Client: What surface does this minibinder cover on its target, a bacterial DNA resolvase?

Target: MRNAMKIGYARVSTVDQDAGLEAQIRDLKAAGCEKIFSEKISGTDSQRPELQEALAYIRSGDVLVVTKPDRLARSTADLLSYVQTLQSTKCGLIVLSMNGTTLDTTSPTSKLMLTMLAAVAEFERDLMLERQREGIAKAKAEGRPMGRPRTVLSKTETIRKLRQKGLSAADIARKLGIARSGVYRALETVKA

Starting binder: EDEDERLLERFYDKIAELGDEGAEEFREIIRKYARKGESEFEAQIRFLRELRAQFFSDDARARQ

Structure prediction before any mutation:
């Protein structure tokens, strides 16, 4: 059983220079990290062996420390998920630089930043759902005329009279402000 | 731009739930964040944009 520790995690992408990793490690040491896990791996890679080792090493009361949010998480929702996971085991998270300020979940002052991050995550989720709804509505309008009003049927006599006057189906559609297919359907009804 | 203003209104609603202390703390963060010549509103919008952008790919940044 050991005293509570600050555990650092550093990450650079596979295309970054080693100087970027060394700078992170220096900053983590300056922040008081006693054990630092580091790796060169893409931020989008689902396999993060050194992060997994860090999370396996951390114990109740410890604090995970990263220099910036994109060292740990791929999205605002992802970052909040790490916060929740760490809090569930009585661990903290420190992000040294987040929009010019420090996030420290062990501090009572973190409430504002966590609230703002939650608002961002909720907004981004709502925006995604809004765009899905718009895509579904567009697909329905293009693929199937659901609940089509009987307006074409009520205009059948008018369409027939215009046809008898010699107007083409295209002219009738343009004149009445309806789809050409609606004109053809009305003319087929009269034939029947 | 419309998305940024919609998000900012969400922020104000959430911050209001924290009371006057939360509102003042947010204002203070924005004052420190603001650049020379930037209005408070402009700084708030930029803060939100950068908060959302925290997680763009490292690879995309490295190519600039």
């Amino acid at each position: 059983m050991r005293n509570a520790m600050k555990i650092g995690y550093a990450r650079v992408s596979t295309v970054d220079q080693d100087a970027g990793l060394e700078a992170q490690i220096r900053d983590l040491k300056a922040a008081g990290c006693e054990k630092i896990f580091s790796e060169k791996i893409s931020g989008t890679d689902s396999q993060r062996p050194e992060l997994q080792e860090a999370l396996a090493y951390i114990r109740s009361g410890d604090v995970l420390v990263v220099t910036k949010p994109d060292r740990l998480a791929r999205s605002t929702a992802d970052l909040l998920s790490y916060v929740q996971t760490l809090q569930s085991t009585k661990c903290g998270l420190i992000v040294l630089s987040m929009n010019g300020t420090t996030l420290d979940t062990t501090s009572p002052t973190s409430k504002l930043m966590l609230t703002m991050l939650a608002a961002v995550a909720e907004f981004e989720r709502d925006l995604m759902l809004e765009r899905q709804r718009e895509g579904i509505a567009k697909a329905k309008a293009e693929g199937r005329p659901m609940g089509r009003p009987r307006t074409v049927l009520s205009k059948t006599e008018t369409i027939r009279k215009l046809r008898q006057k010699g107007l083409s189906a295209a002219d009738i559609a343009r004149k009445l402000g309806i789809a050409r297919s609606g004109v053809y359907r009305a003319l087929e009804t009269v034939k029947a | 731009e419309d998305e940024d203003e919609r998000l900012l209104e969400r922020f104000y609603d959430k911050i209001a739930e924290l009371g006057d202390e939360g509102a003042e703390e947010f204002r203070e963060i924005i004052r420190k964040y603001a650049r020379k010549g930037e209005s408070e509103f402009e700084a708030q919008i930029r803060f939100l944009r950068e908060l959302r952008a925290q997680f763009f790919s490292d690879d995309a940044r490295a190519r600039q």

Consultant: Mostly a helical face, hydrophobic from target Leu112 to Phe123 and edged by charged residues, plus a patch around Pro69 and a loop carrying Asn99. All structures and binding effects here are computed, with nothing measured experimentally. Each round modifies the parent, the best design so far.

Client: What does E3F/F11M/E25V do?

Consultant: It ranks far lower. Binder Phe3 keeps Glu3's packing but loses its salt bridge to target Arg131, and Met11 no longer reaches target Val120. Val25 still meets target Leu112. Either loss may contribute.

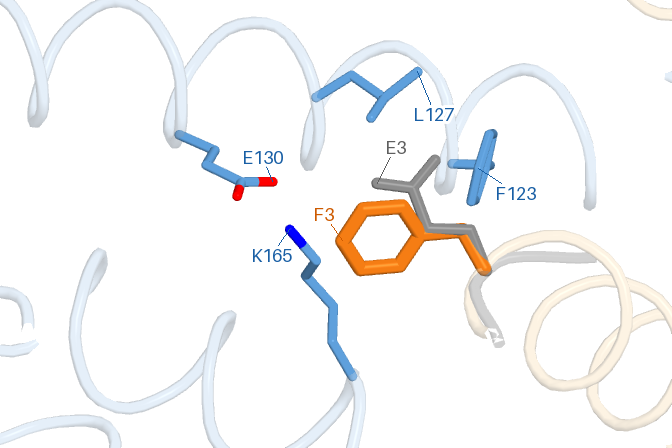
E3F, old side chain gray and new orange, with target Phe123, Leu127, Glu130 and Lys165 in blue. Only one of the repeated predictions is pictured each time, with dashes for its possible hydrogen bonds; a bond that most other predictions lack is treated as absent in the text.

Client: And F47W/R52W/R63N?

Consultant: Predicted affinity is much lower, and no reliable pose emerges. In the parent, Phe47 lies against target Asn99 and Met116, Arg52 pairs with target Glu124, and Arg63 has no steady partner. Two bulky tryptophans may fit poorly.

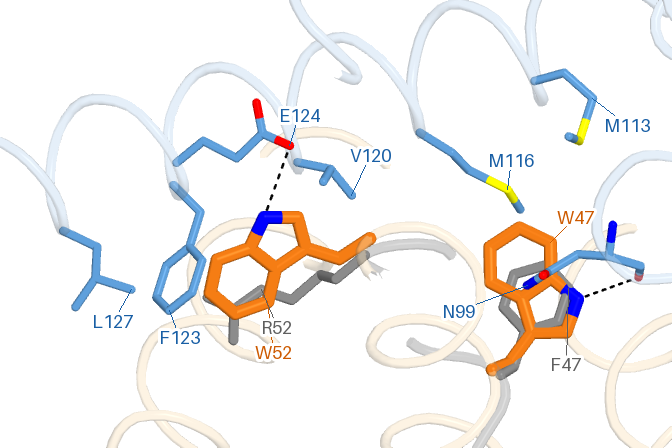
R52W and F47W near target Asn99, Met116 and Glu124.

Client: How about R6I/L18N/F55L?

Consultant: That comes out behind in the prediction, with a shifted pose. Binder Ile6 forfeits the salt bridge to target Glu130, and Asn18 trades hydrophobic packing for a hydrogen bond to target Thr115. Of the broad target patch under Phe55, leucine retains only Pro69 and Thr76.

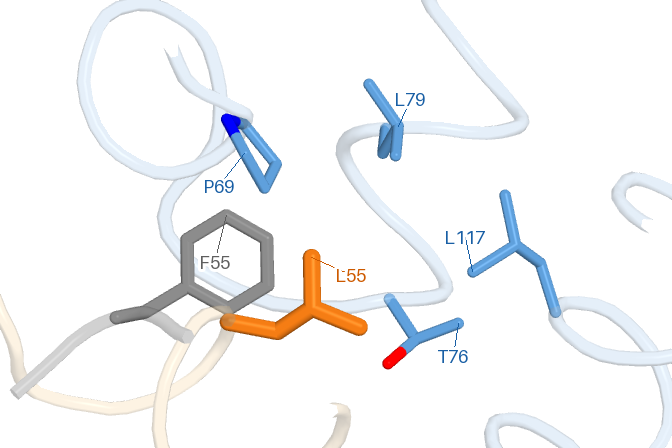
F55L beside target Pro69, Thr76 and Leu79.

Client: What about L18A/R52W?

Consultant: It is expected to hurt badly, and the binder cannot be placed with confidence. Alanine removes most of a side chain that covers target Lys111, Leu112 and Thr115, while tryptophan removes the charge facing target Glu124.

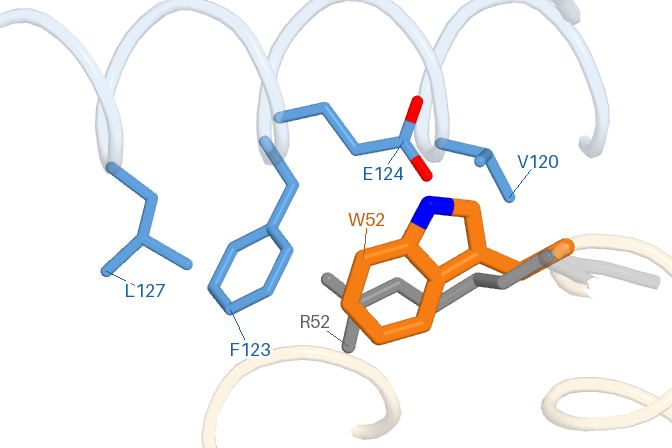
R52W among target Val120, Phe123, Glu124 and Leu127.

Client: And L7A/R52H?

Consultant: It ranks far below the parent, with no dependable pose. Alanine probably cannot fill binder Leu7's place against target Val120 and Phe123, and histidine, shorter and mostly neutral, is unlikely to reproduce Arg52's salt bridge.

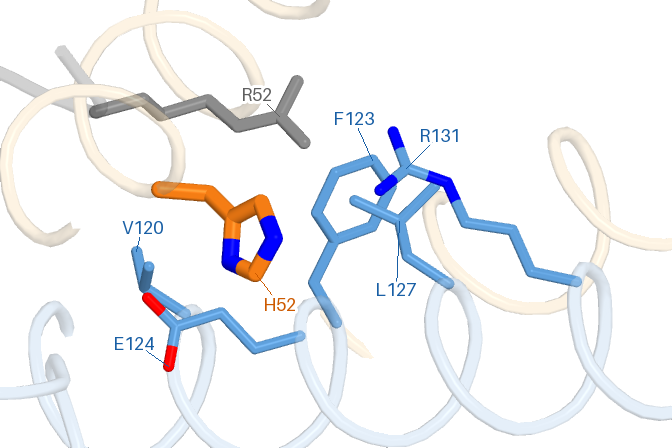
R52H near target Phe123, Glu124 and Leu127.

Client: What happens with L7S/F11Y/D59L?

Consultant: Predicted affinity is far lower, and the pose is uncertain. Binder positions 7 and 11 bring hydroxyls toward the greasy surface around target Val120, where burying them may be costly. Leucine also cannot make Asp59's hydrogen bond to target Ser13.

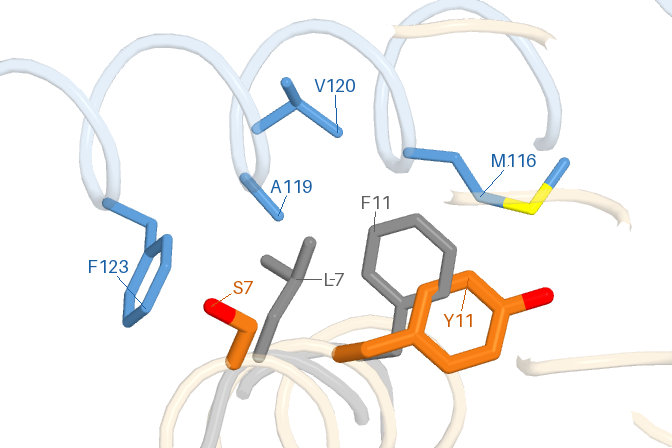
F11Y and L7S with target Met116, Ala119, Val120 and Phe123.

Client: And F26M/F47S/A62S?

Consultant: This falls far behind in the prediction. The binder shifts: Met26 leaves target Met116 for Lys111 and Thr115, Ser47 loses both packing and a backbone hydrogen bond with target Asn99, and Ser62 picks up target Thr44. Binder Glu3 also loses its salt bridge. The two phenylalanines may help seat the binder.

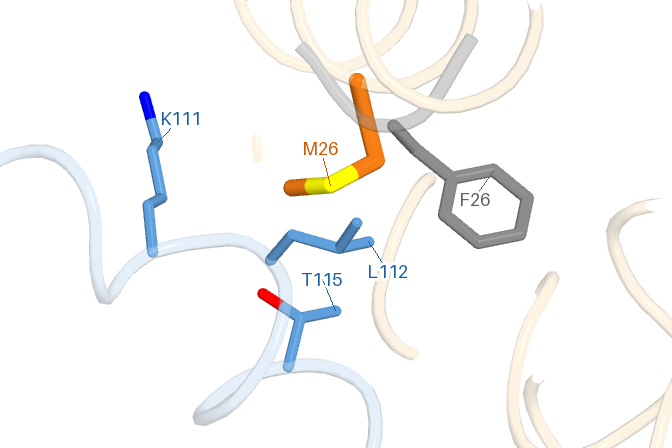
F26M beside target Lys111, Leu112 and Thr115.

Client: How does R6L/I29Q/A62H fare?

Consultant: It ranks much lower. Binder Leu6 still rests on target Phe123 but cannot pair with Glu130. Gln29, like isoleucine, only grazes target Leu112, while binder Ile15 loses that contact. His62 finds no steady partner.

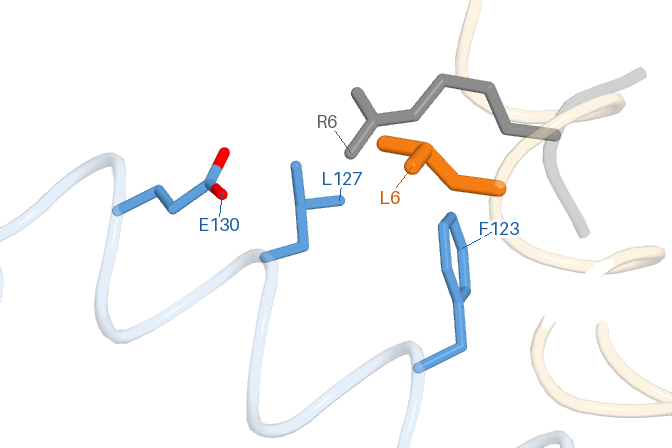
R6L with target Phe123, Leu127 and Glu130.

Client: What about F11V/F56D/D59Q?

Consultant: It is expected to help and becomes the parent. Yet binder Val11 keeps target Met116 while losing Ala119 and Val120, Gln59 drops the hydrogen bond to target Ser13, and position 56 stays peripheral. Elsewhere, binder Arg61 gains a salt bridge to target Asp16, and binder Asp58 no longer sits near the like-charged target Asp70. Better electrostatics may be the reason, but no single replacement can be credited.

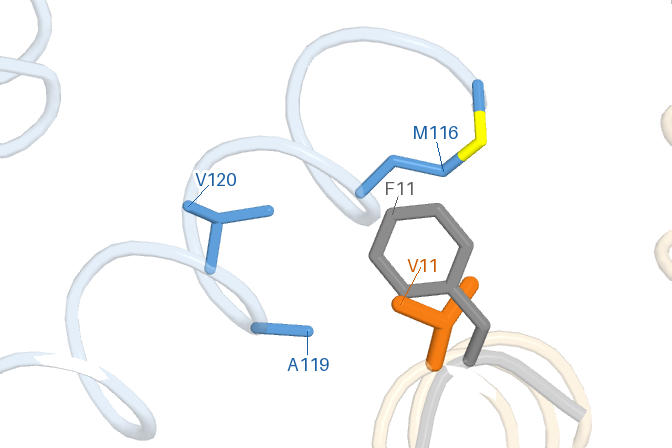
F11V facing target Met116, Ala119 and Val120.

Client: And K14M/F47A/Q54N?

Consultant: Predicted affinity is much lower than the new parent's, with no trustworthy pose. Methionine lacks Lys14's charge for target Glu122, alanine lacks Phe47's ring for target Asn99 and Met116, and asparagine may be too short for Gln54's contacts with target Pro69 and Asn99.

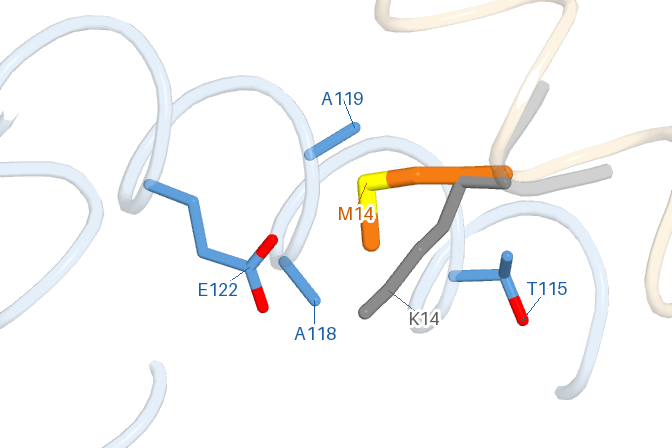
K14M near target Thr115, Ala119 and Glu122.

Client: What does I29L/L48V do?

Consultant: It comes out ahead in the prediction and is carried forward. Binder Leu29 only brushes target Leu112 and Met116, and position 48 has no steady target contact before or after. However, binder Leu51 gains target Met116 and Val120 while releasing Met98, and Arg52 also gains Val120. Subtle repacking may seat the third helix better, despite the loss of polar contacts from binder Ser57 and Arg61.

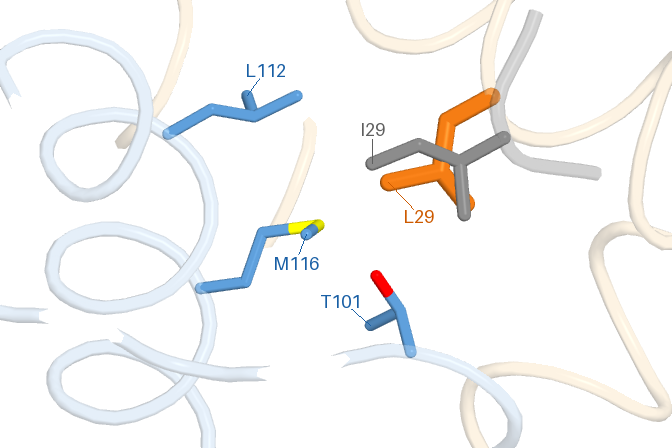
I29L near target Thr101, Leu112 and Met116.

Client: How about G22L/F47W?

Consultant: It ranks far lower. Binder Leu22 now presses against target Lys111, Leu112 and Thr115, and Trp47 adds target Met113. But the pose moves, and binder Ile15, Leu18 and Glu25 all lose Leu112. The added bulk seems to displace existing packing.

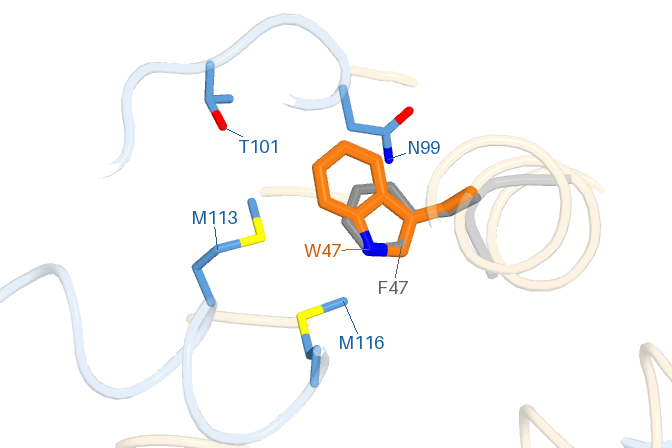
F47W with target Asn99, Met113 and Met116.

Client: And F55L/R63N?

Consultant: Predicted affinity is essentially unchanged, so the parent stays. In a shifted pose, binder Leu55 keeps Phe55's target patch except Arg74, and position 63 remains without a partner. Leucine apparently suffices here.

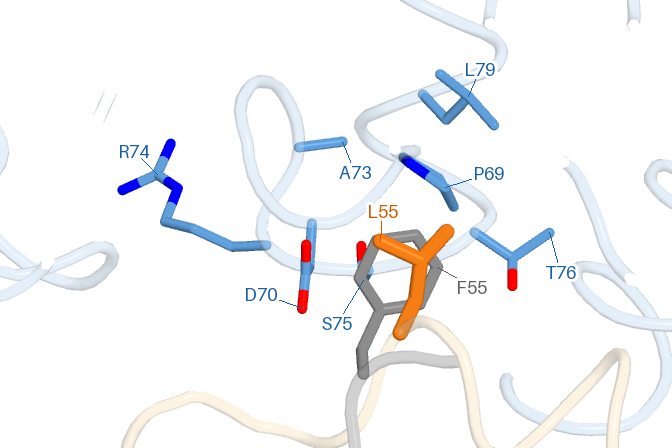
F55L among target Pro69, Arg74, Thr76 and Leu79.

Client: What about Y33F/R52W?

Consultant: That is expected to hurt. Binder position 33 hardly meets target Asn99 either way. The pose shifts, and Trp52 reaches target Phe123 and Leu127, but leaves Val120 and swaps the Glu124 salt bridge for a hydrogen bond. Aromatic packing may not repay the lost charge pair.

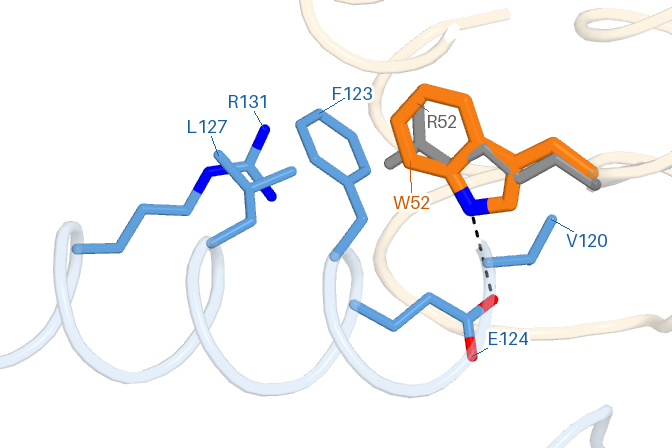
R52W beside target Val120, Phe123, Glu124 and Leu127.

Client: And K14A/E25Q/F55L?

Consultant: It ranks about level, and the parent is kept. Binder Ala14 loses the salt bridge to target Glu122, Gln25 and Phe26 ease off target Leu112, and Leu55 holds most of its patch. The shifted binder gains contacts with target Arg180, Tyr184 and Arg185, which may compensate.

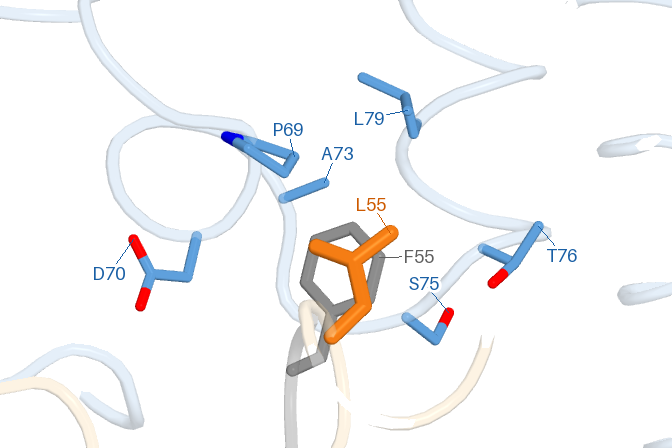
F55L with target Pro69, Asp70, Thr76 and Leu79.

Client: How does Y33F/F47W do?

Consultant: It comes out behind in the prediction. Binder Phe33 stays marginal, while Trp47 keeps the old contacts and adds target Met113. As the pose moves, binder Leu51 loses target Met116 and Arg52 loses target Val120, suggesting the larger ring unsettles that helix.

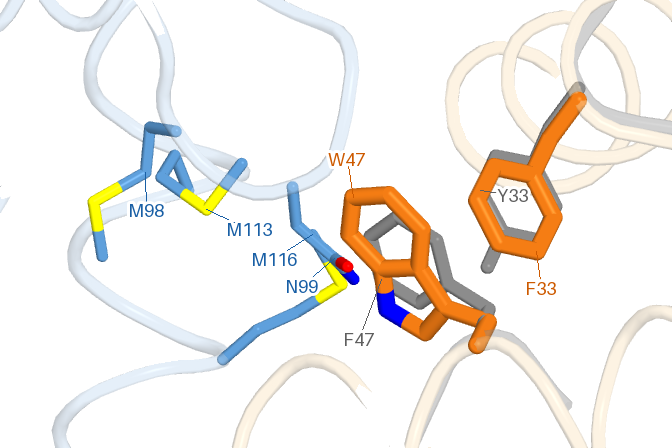
F47W and Y33F near target Met98, Asn99, Met113 and Met116.

Client: And E3Q/L51V/F55L?

Consultant: Predicted affinity is far lower. Binder Gln3 loses the salt bridge to target Arg131, and Val51 only skims the surface around target Leu117 and Val120 that leucine fills. The pose shifts, Leu55 covers less, and binder Phe47 lets go of target Asn99. Since this parent tolerates F55L in other combinations, the other two replacements are likelier causes.

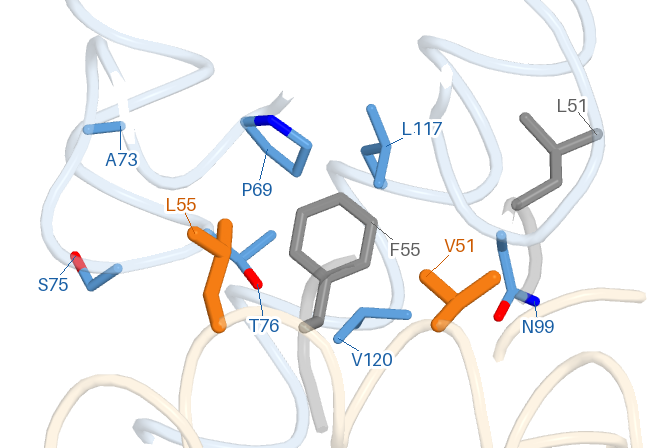
F55L and L51V with target Pro69, Thr76, Asn99, Leu117 and Val120.

Client: Which design is best overall?

Consultant: The one carrying F11V/I29L/L48V/F56D/D59Q. It ranks far higher than the start, with a confidently predicted interface.

Final binder: EDEDERLLERVYDKIAELGDEGAEEFRELIRKYARKGESEFEAQIRFVRELRAQFDSDQARARQ

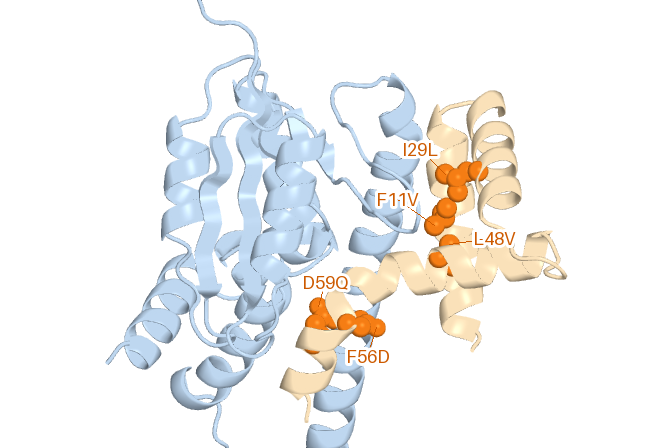
The final complex, target pale blue and binder pale orange, with side chains that differ from the start as orange spheres.

Client: So what does this target want from a binder?

Consultant: The predictions favor a hydrophobic center: binder Leu7 against target Val120 and Phe123, binder Ile15, Leu18 and Phe26 around target Leu112, and binder Phe47 and Leu51 over target Asn99 and Met116. Valine is enough at binder position 11, and position 55 takes phenylalanine or, in some combinations, leucine by target Pro69.

At the rim, they favor complementary charges: binder Glu3, Arg6 and Arg52 opposite target Arg131, Glu130 and Glu124, respectively. Binder Lys14 looks more negotiable.

They disfavor removing those three charges, shrinking binder positions 7, 18, 47 or 51, and adding tryptophan at 47 or 52, even when it makes new contacts. Because the replacements come in groups, each of these preferences remains an inference.